A tryptophan in a β-strand lay at the centre of the site that this nanobody (VHH) covered on its target, a bacterial toxin of the BrnT family. All structures described here were modelled, and every effect on binding is a prediction drawn from them, with nothing measured.

Target sequence: MDFEWDEAKNEANRLKHGIDFADAVAIFQGPVVTWHDMRMSYGELREISIGAMANAVIVTLVHTDRSGRRRIISARRASRRERIVYETAL

Starting nanobody: QVQLQESGGGLVQPGGSLRLSCAASGLFFEYNMNGWFRQAPGKEREFVAMISPLGGDTDYADSVKGRFTISRDNGKNTVYLQMDSLKPEDTAVYYCAASEIVRVTGRGPSRGISWGQGTQVTVSS

A model of the two together, with the target as the first chain:
Amino acid sequence: MDFEWDEAKNEANRLKHGIDFADAVAIFQGPVVTWHDMRMSYGELREISIGAMANAVIVTLVHTDRSGRRRIISARRASRRERIVYETAL
Amino acid sequence: QVQLQESGGGLVQPGGSLRLSCAASGLFFEYNMNGWFRQAPGKEREFVAMISPLGGDTDYADSVKGRFTISRDNGKNTVYLQMDSLKPEDTAVYYCAASEIVRVTGRGPSRGISWGQGTQVTVSS
């Protein structure tokens, strides 16, 4: 799977959340749980995934398909409730 | 795919209230992301409200904040939209929506959003 992102957004995400998109995409190497994002309805269908990075931090990743490439939009640490969803949904 | 059926629409006066219900079939109801959308005549379908898996977070369109409340009852597999202080601009067909949880390795889900058939809400002048 090929990933892409806006480097300015990655830099902002790193400053705000302490997570680099290049590290966050590692979640797709293991189990993830995913939904379509209800809050985005115009022109771009976004998805929300929860998974573990290589360092075991559980992250929530917002992404979308762009012509067969996976565009990363944001990444943050999963909230306590999001971690529970990940752990119990199997 | 989850099946969704809305009910509770109707005609109401400005300032009135309605409660919409969305009965959901399928497994793992509490792990789904659920929402409400609406479509007024001649307009695109727009987001109204969502509730996260396990019911921890909600979000609303700015136009309905403070007036509408999304909730769900996992025991009844039902999502609700309580609509208070209704205005003529709330007139629309209201659609229940669900995104089923998908567990995969390596890729995002191939599933889309499931939609109900809609219920008409008319706020008459």
């Amino acid at each position: 799977m090929d990933f892409e992102w806006d480097e300015a957004k990655n830099e902002a995400n790193r400053l705000k959340h302490g997570i680099d998109f290049a590290d966050a995409v590692a979640i797709f190497q293991g189990p993830v749980v995913t939904w379509h994002d209800m809050r985005m309805s115009y022109g771009e269908l976004r998805e929300i995934s929860i998974g573990a990075m290589a360092n075991a931090v559980i992250v929530t990743l917002v992404h979308t398909d762009r012509s067969g490439r996976r565009r990363i939009i944001s990444a943050r640490r999963a909230s306590r409730r999001e971690r529970i969803v990940y752990e119990t949904a199997l | 795919q989850v099946q969704l059926q809305e009910s509770g629409g109707g005609l109401v006066q400005p300032g009135g209230s309605l409660r919409l219900s969305c009965a959901a079939s399928g497994l793992f109801f509490e792990y789904n992301m659920n929402g409400w959308f609406r479509q007024a005549p001649g307009k695109e379908r727009e987001f109204v409200a969502m509730i996260s898996p396990l019911g921890g977070d909600t979000d609303y369109a700015d136009s309905v904040k403070g007036r509408f409340t999304i909730s769900r009852d996992n025991g009844k597999n039902t999502v609700y939209l309580q609509m208070d202080s209704l205005k003529p601009e709330d007139t629309a067909v209201y659609y229940c929506a669900a995104s089923e949880i998908v567990r995969v390795t390596g890729r995002g889900p191939s599933r889309g959003i499931s939609w109900g058939q809609g219920t008409q809400v008319t706020v008459s002048s």

Residues are numbered sequentially along each chain, without an antibody numbering scheme. In the starting model, binder Met33, Pro53, Ser99 and Ile101 surrounded target Trp35, while binder Phe37, Phe47 and Met50 lay against target Met38. CDR3 ran alongside the target strand, making backbone hydrogen bonds. Each variant was built on the best design at that point, called the parent.

## Variant 1: Arg107Pro and Gly112Pro

With Arg107Pro and Gly112Pro in CDR3, the design came out ahead in the prediction and became the parent. Arg107 had rested on target Met1, whereas Pro107 reached target Phe28 too. Position 112 only grazed target His36, before and after. Proline offers a nonpolar ring and restricts the backbone, which may have outweighed the loss of contacts from binder Tyr31 and Ile113, although neither edit was tested alone.

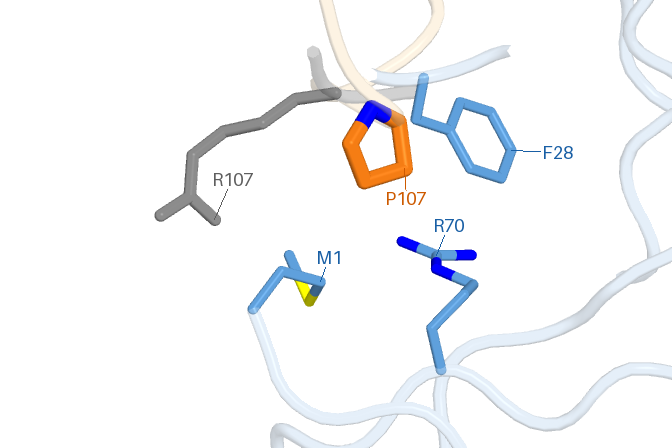
Arg107Pro near target Met1 and Phe28, with the old side chain in gray, the new one in orange and target residues in blue. The close-ups each come from a single predicted structure, whose polar contacts are dashed; a bond that most other predictions lack is treated as absent in the text.

## Variant 2: Gly55Lys and Ser99Pro

The pairing of Gly55Lys in CDR2 with Ser99Pro in CDR3 was far inferior by the score and was dropped. Gly55 had skimmed target Arg81, while Ser99 had touched target Trp35 and His36 and hydrogen-bonded to the latter's backbone. The variant could not be placed reliably on the target. Proline cannot donate that bond, and lysine might repel the arginine, so either edit could have been responsible.

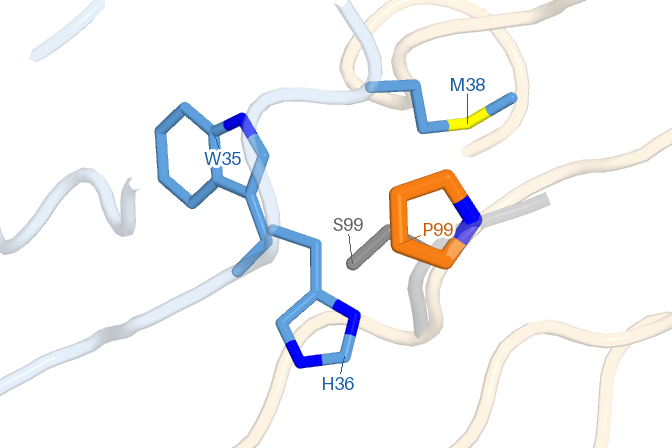
Ser99Pro with target Trp35, His36 and Met38.

## Variant 3: Ile101Ala

Ile101Ala in CDR3 left the prediction about level, and the parent was kept. Isoleucine had contacted target Val33 and Trp35, but alanine reached only the tryptophan. Binder Tyr31 and Arg103 also lost hydrogen bonds, while Tyr31 gained contact with target Leu90. The full bulk of isoleucine thus appeared dispensable.

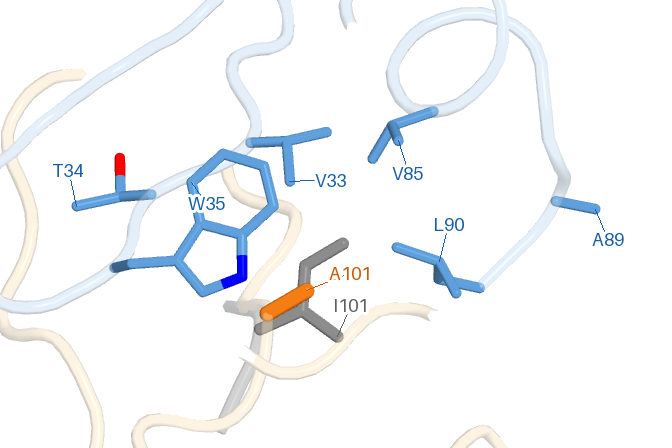
Ile101Ala beside target Val33, Thr34 and Trp35.

## Variant 4: Tyr31Leu and Met33Ile

The CDR1 edits Tyr31Leu and Met33Ile were together expected to help, and both were carried forward. Leu31 gave up the tyrosine's hydrogen bond to target Thr88 but kept the backbone bond to target Trp35 and lay against Val85, Thr88 and Ala89 of the target helix. Ile33, like methionine, bridged target Trp35 and Met38. Binder Pro53 also gained contact with target Val85, and binder Ser110 a backbone bond to target Glu47. Compact aliphatic side chains may fit this largely nonpolar surface more closely.

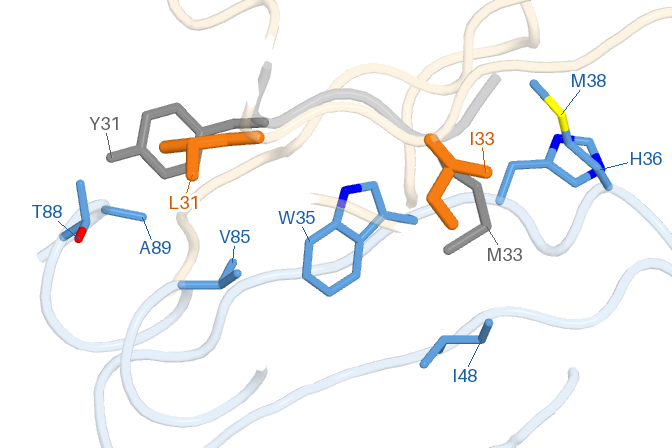
Tyr31Leu and Met33Ile among target Trp35, Met38, Val85, Thr88 and Ala89.

## Variant 5: Arg103Asn, Thr105His, Gly108Asp and Ser110Asp

A CDR3 bearing Arg103Asn, Thr105His, Gly108Asp and Ser110Asp came out behind and was set aside. Position 103 traded contact with target Leu90 for a hydrogen bond to the backbone of target Ala89, and position 105 shifted from target Gly30 to Pro31. Asp108 found no stable partner. Asp110 lost the serine's bonds to target Glu47, and the backbone bond from binder Gly106 to target Phe28 disappeared. Repulsion between the new aspartates and the glutamate may have displaced the loop.

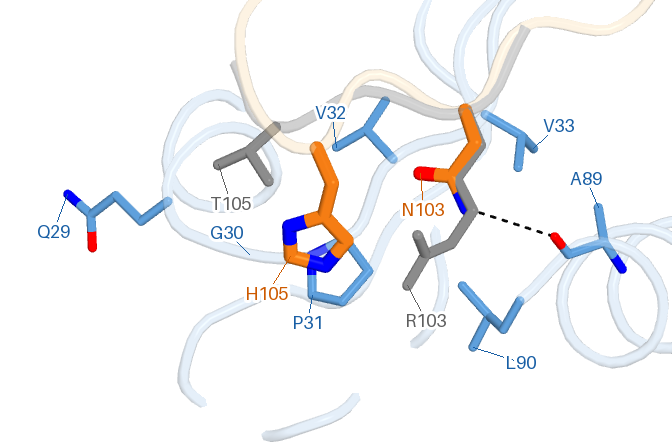
Thr105His and Arg103Asn near target Gly30, Pro31, Ala89 and Leu90.

## Variant 6: Ser110Ala

On its own, Ser110Ala made no appreciable difference to the score and was not adopted. Serine had hydrogen-bonded to target Glu47, while alanine nestled against target Trp35, His36 and Glu47. The added packing apparently compensated for the missing bonds.

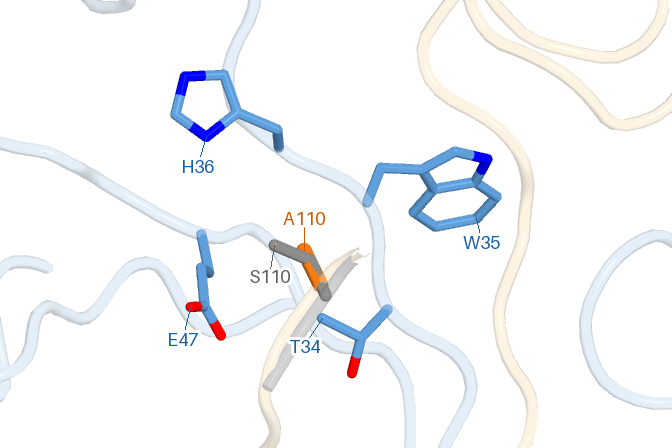
Ser110Ala with target Trp35, His36 and Glu47.

## Variant 7: Thr105Val

Thr105Val scored about the same as the parent, which remained in place. These similarly shaped side chains both rested on target Gly30, suggesting that the threonine hydroxyl contributed little.

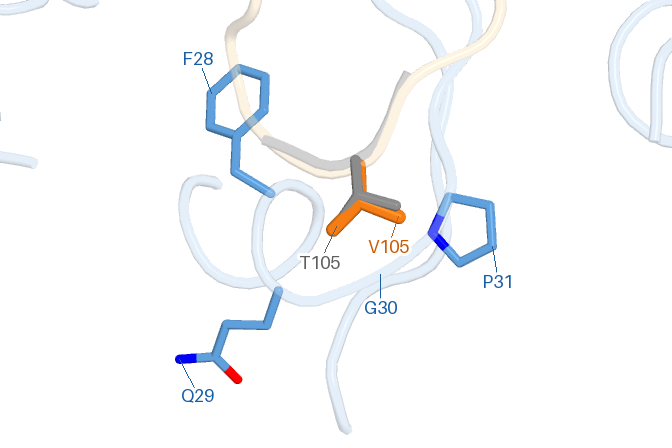
Thr105Val beside target Gly30 and Pro31.

## Variant 8: Asn32Gln and Pro112Gly

Asn32Gln in CDR1, combined with the reversion Pro112Gly, was expected to hurt greatly and was discarded. In both designs, position 32 only brushed target Trp35 and position 112 target His36, so direct contacts did not explain the decline. Elsewhere, binder Ser99 lost its packing against target Trp35, as did binder Thr105 against target Gly30. Glycine may have loosened CDR3, though the longer glutamine could also have disturbed CDR1.

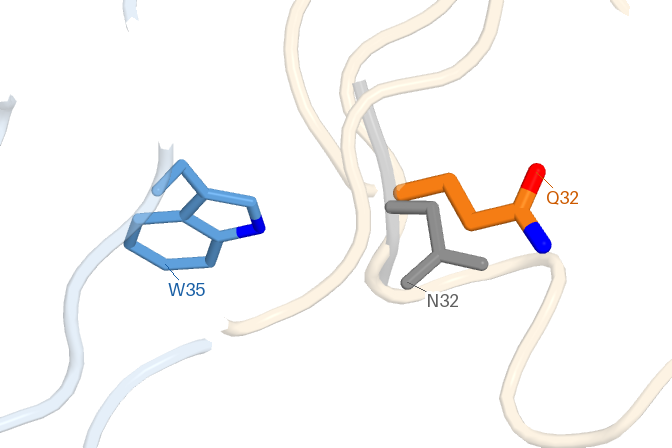
Asn32Gln next to target Trp35.

## Variant 9: Gly55Leu

Gly55Leu in CDR2 was inferior by the score, so glycine stayed. Glycine had no persistent target contact, and Leu55 gained a backbone hydrogen bond to target Arg81. However, binder Ser99 no longer lay against target Trp35, and binder Ser110 lost its backbone bond to target Glu47. Glycine permits turns that other residues adopt poorly, and this loop may have depended on that freedom.

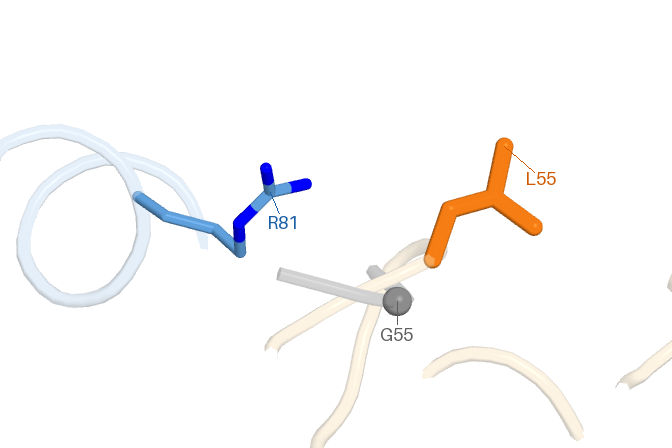
Gly55Leu next to target Arg81.

## Variant 10: Val104Ser

Val104Ser in CDR3 proved superior by the score and gave the next parent. Both residues paired with target Val32 backbone to backbone, and binder Ser110 lost its hydrogen bonds to target Glu47, so the contacts did not account for the gain. A small polar side chain may simply suit a position where the backbone makes the contact.

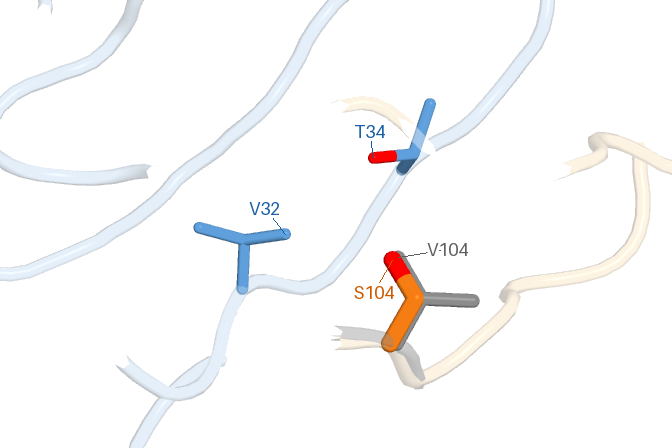
Val104Ser alongside target Val32 and Thr34.

## Variant 11: Val102Leu and Pro112Arg

The prediction put Val102Leu with Pro112Arg behind the parent, and neither was retained. Position 102 kept its backbone bond to target Thr34, and position 112 still scarcely reached target His36. With contacts unchanged, the cost may have been conformational, since valine favors a strand more than leucine does and arginine lacks proline's rigidity.

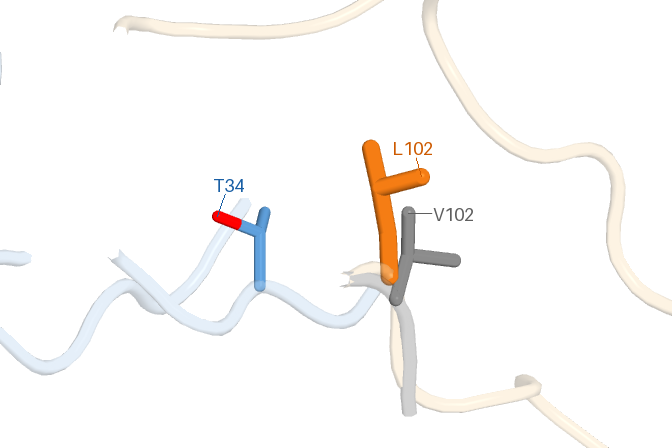
Val102Leu alongside target Thr34.

## Variant 12: Ser52Arg and Ser110Ala

Ser52Arg in CDR2 together with Ser110Ala was expected neither to help nor to hurt, and the parent stood. Neither residue at position 52 engaged the target consistently. Ala110 exchanged the serine's hydrogen bond to target His36 for added contact with target Trp35, and binder Met50 gained contact with target Met38. This again looked like an even trade.

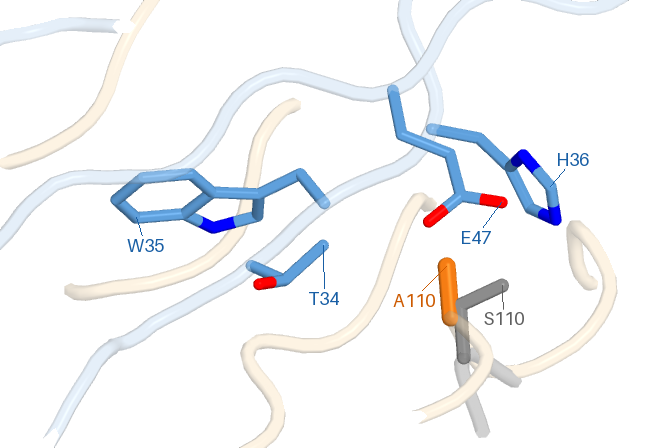
Ser110Ala among target Thr34, Trp35, His36 and Glu47.

## Variant 13: Asn34Met, Gly108Lys, Ser110Ala and Arg111Lys

Asn34Met in CDR1, with Gly108Lys, Ser110Ala and Arg111Lys in CDR3, came out ahead, and all four entered the parent. Met34, like asparagine, only grazed target Met38. Ala110 fitted against target Trp35, His36 and Glu47 and made a backbone bond to the glutamate. Position 111 lost its backbone bond to target His36, and binder Leu31 and Leu54 lost some contact with the target helix. Lys108 lay at the fringe of target Glu47, where its positive charge may have been favorable. Because Ser110Ala had been neutral earlier, the gain probably involved the other edits or their combination.

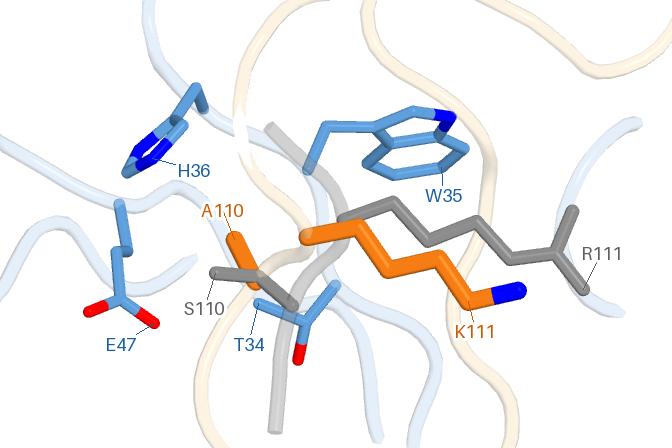
Ser110Ala and Arg111Lys near target Trp35, His36 and Glu47.

## Variant 14: Ile101Pro and Arg103Ile

Ile101Pro plus Arg103Ile was expected to hurt and was not taken further. Pro101 retained contact with target Trp35 but not Val33. Ile103 leaned on target Ala89, where arginine had hydrogen-bonded to the backbone, and binder Ala110 lost its bond to target Glu47. Alanine at 101 had shed the same valine contact without penalty, so backbone strain from proline or the lost bonds seemed likelier causes.

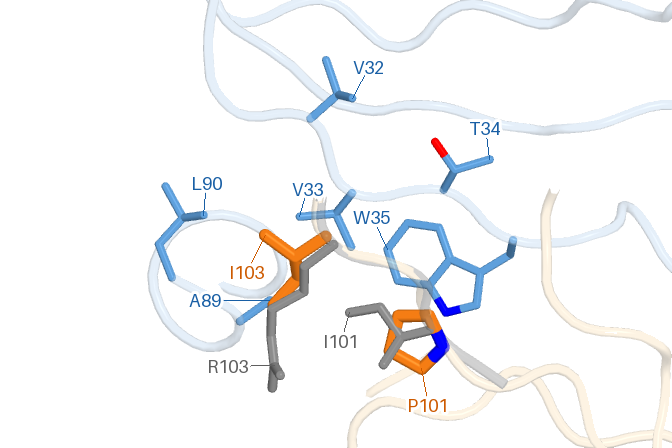
Ile101Pro and Arg103Ile with target Val33, Trp35 and Ala89.

## Variant 15: Gly56Phe and Glu100Gln

Gly56Phe in CDR2 and Glu100Gln in CDR3 finished roughly even with the parent and were left out. Where glycine had hardly reached target Arg81, Phe56 made a backbone bond to it and covered target Arg81, Ile84 and Val85. Position 100 remained at the margin of target Thr34 and Trp35. The contacts did not reveal why wider coverage of the helix brought no net gain.

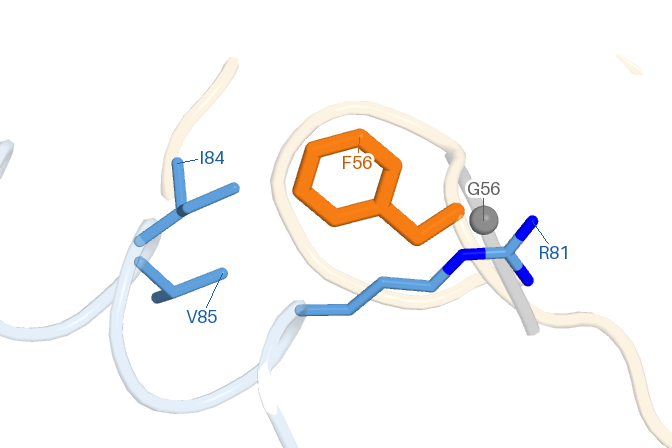
Gly56Phe beside target Arg81, Ile84 and Val85.

## Variant 16: Ile101Trp and Ser104Tyr

With Ile101Trp and Ser104Tyr, the design fell far behind in the prediction and was discarded. Trp101 touched target Ala89 in addition to Val33 and Trp35, and Tyr104 kept the backbone bond to target Val32. Binder Leu54 and Arg103 gained packing, but the salt bridge from binder Asp57 to target Arg81 and the hydrogen bond from binder Arg103 to target Ala89 were lost. One or both large rings may have shifted the nanobody on the target.

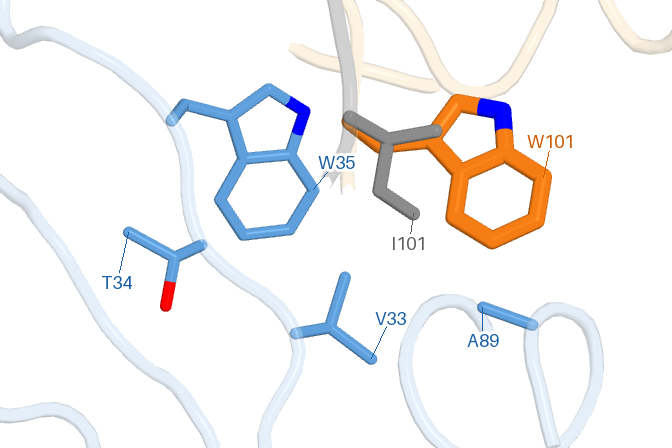
Ile101Trp among target Val33, Trp35 and Ala89.

## Variant 17: Leu31Asn and Leu54Val

Leu31Asn with Leu54Val was markedly inferior by the score, and both leucines stayed. Asn31 lost the backbone bond to target Trp35 and the packing against target Thr88 and Ala89, while position 54 moved from target Val85 to Ile84. Binder Pro53 parted from target Trp35 and Val85, and binder Ala97 from target Met38, although CDR2 gained contacts with target Arg81. A polar residue at 31 plausibly unsettled the hydrophobic centre of the interface, but the shorter valine may have contributed.

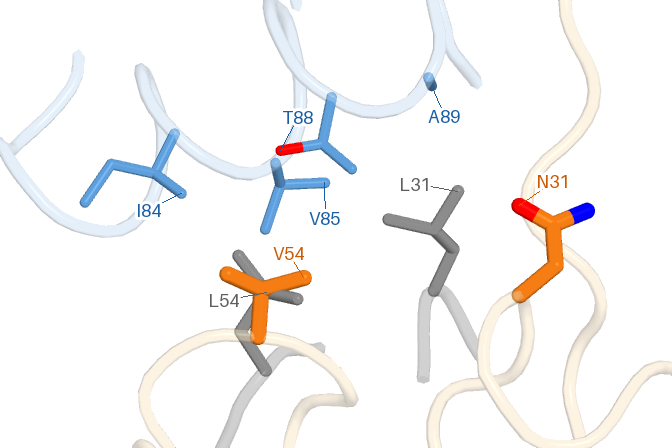
Leu31Asn and Leu54Val near target Ile84, Val85, Thr88 and Ala89.

## Variant 18: Ser104Arg and Ala110Glu

The charged pair Ser104Arg and Ala110Glu came out behind, leaving the parent unchanged. Arg104 lost the backbone bond to target Val32, and Glu110 held none of alanine's contacts with target Trp35, His36 and Glu47. Binder Asp57, Thr105 and Gly106 also lost interactions, despite gains at binder Leu54 and Pro112. As with aspartate, an acid at 110 may have been repelled by target Glu47, though neither acid was tested alone.

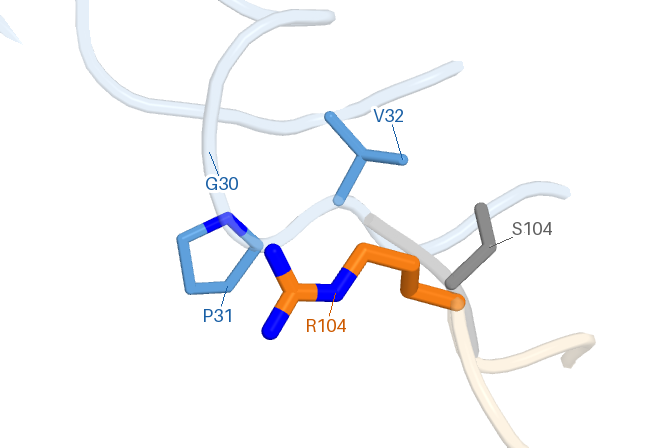
Ser104Arg with target Gly30, Pro31 and Val32.

## The final design

Variant 13 was the best overall, far superior to the start by the score, and its interface was predicted with confidence. It carried Tyr31Leu, Met33Ile, Asn34Met, Val104Ser, Arg107Pro, Gly108Lys, Ser110Ala, Arg111Lys and Gly112Pro.

Final nanobody: QVQLQESGGGLVQPGGSLRLSCAASGLFFELNIMGWFRQAPGKEREFVAMISPLGGDTDYADSVKGRFTISRDNGKNTVYLQMDSLKPEDTAVYYCAASEIVRSTGPKPAKPISWGQGTQVTVSS

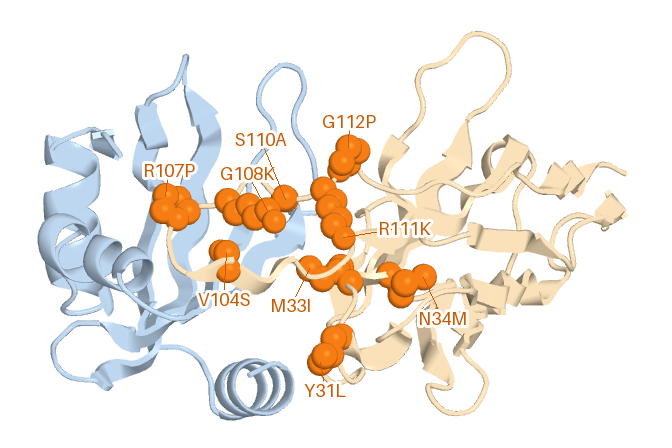
The whole final complex, with the target in pale blue, the binder in pale orange and side chains that differ from the start as orange spheres.

## What the target favored

The predictions favored a close nonpolar fit around target Trp35, Met38 and the adjacent helix, supplied by binder Leu31, Ile33, Phe37, Phe47, Met50, Pro53, Leu54 and Ala97. Polar interactions bordered it: binder Ser99 bonded to the backbone of target His36, and binder Asp57 and Asp59 formed salt bridges with target Arg81 and Arg39, respectively.

In CDR3, they favored backbone pairing of positions 102, 104 and 106 with target Thr34, Val32 and Phe28. Serine was preferred to valine at 104, and the best designs had prolines at 107 and 112. Isoleucine or alanine served at 101, threonine or valine at 105, and serine or alanine at 110.

The predictions argued against replacing binder Gly55. On the weaker evidence of combined edits, they also disfavored asparagine at 31, proline at 99 or 101, bulky side chains at 101 and 104, an acid at 110 and loss of Pro112. Added contacts alone were a poor guide, since several variants gained them while losing established ones and came out behind.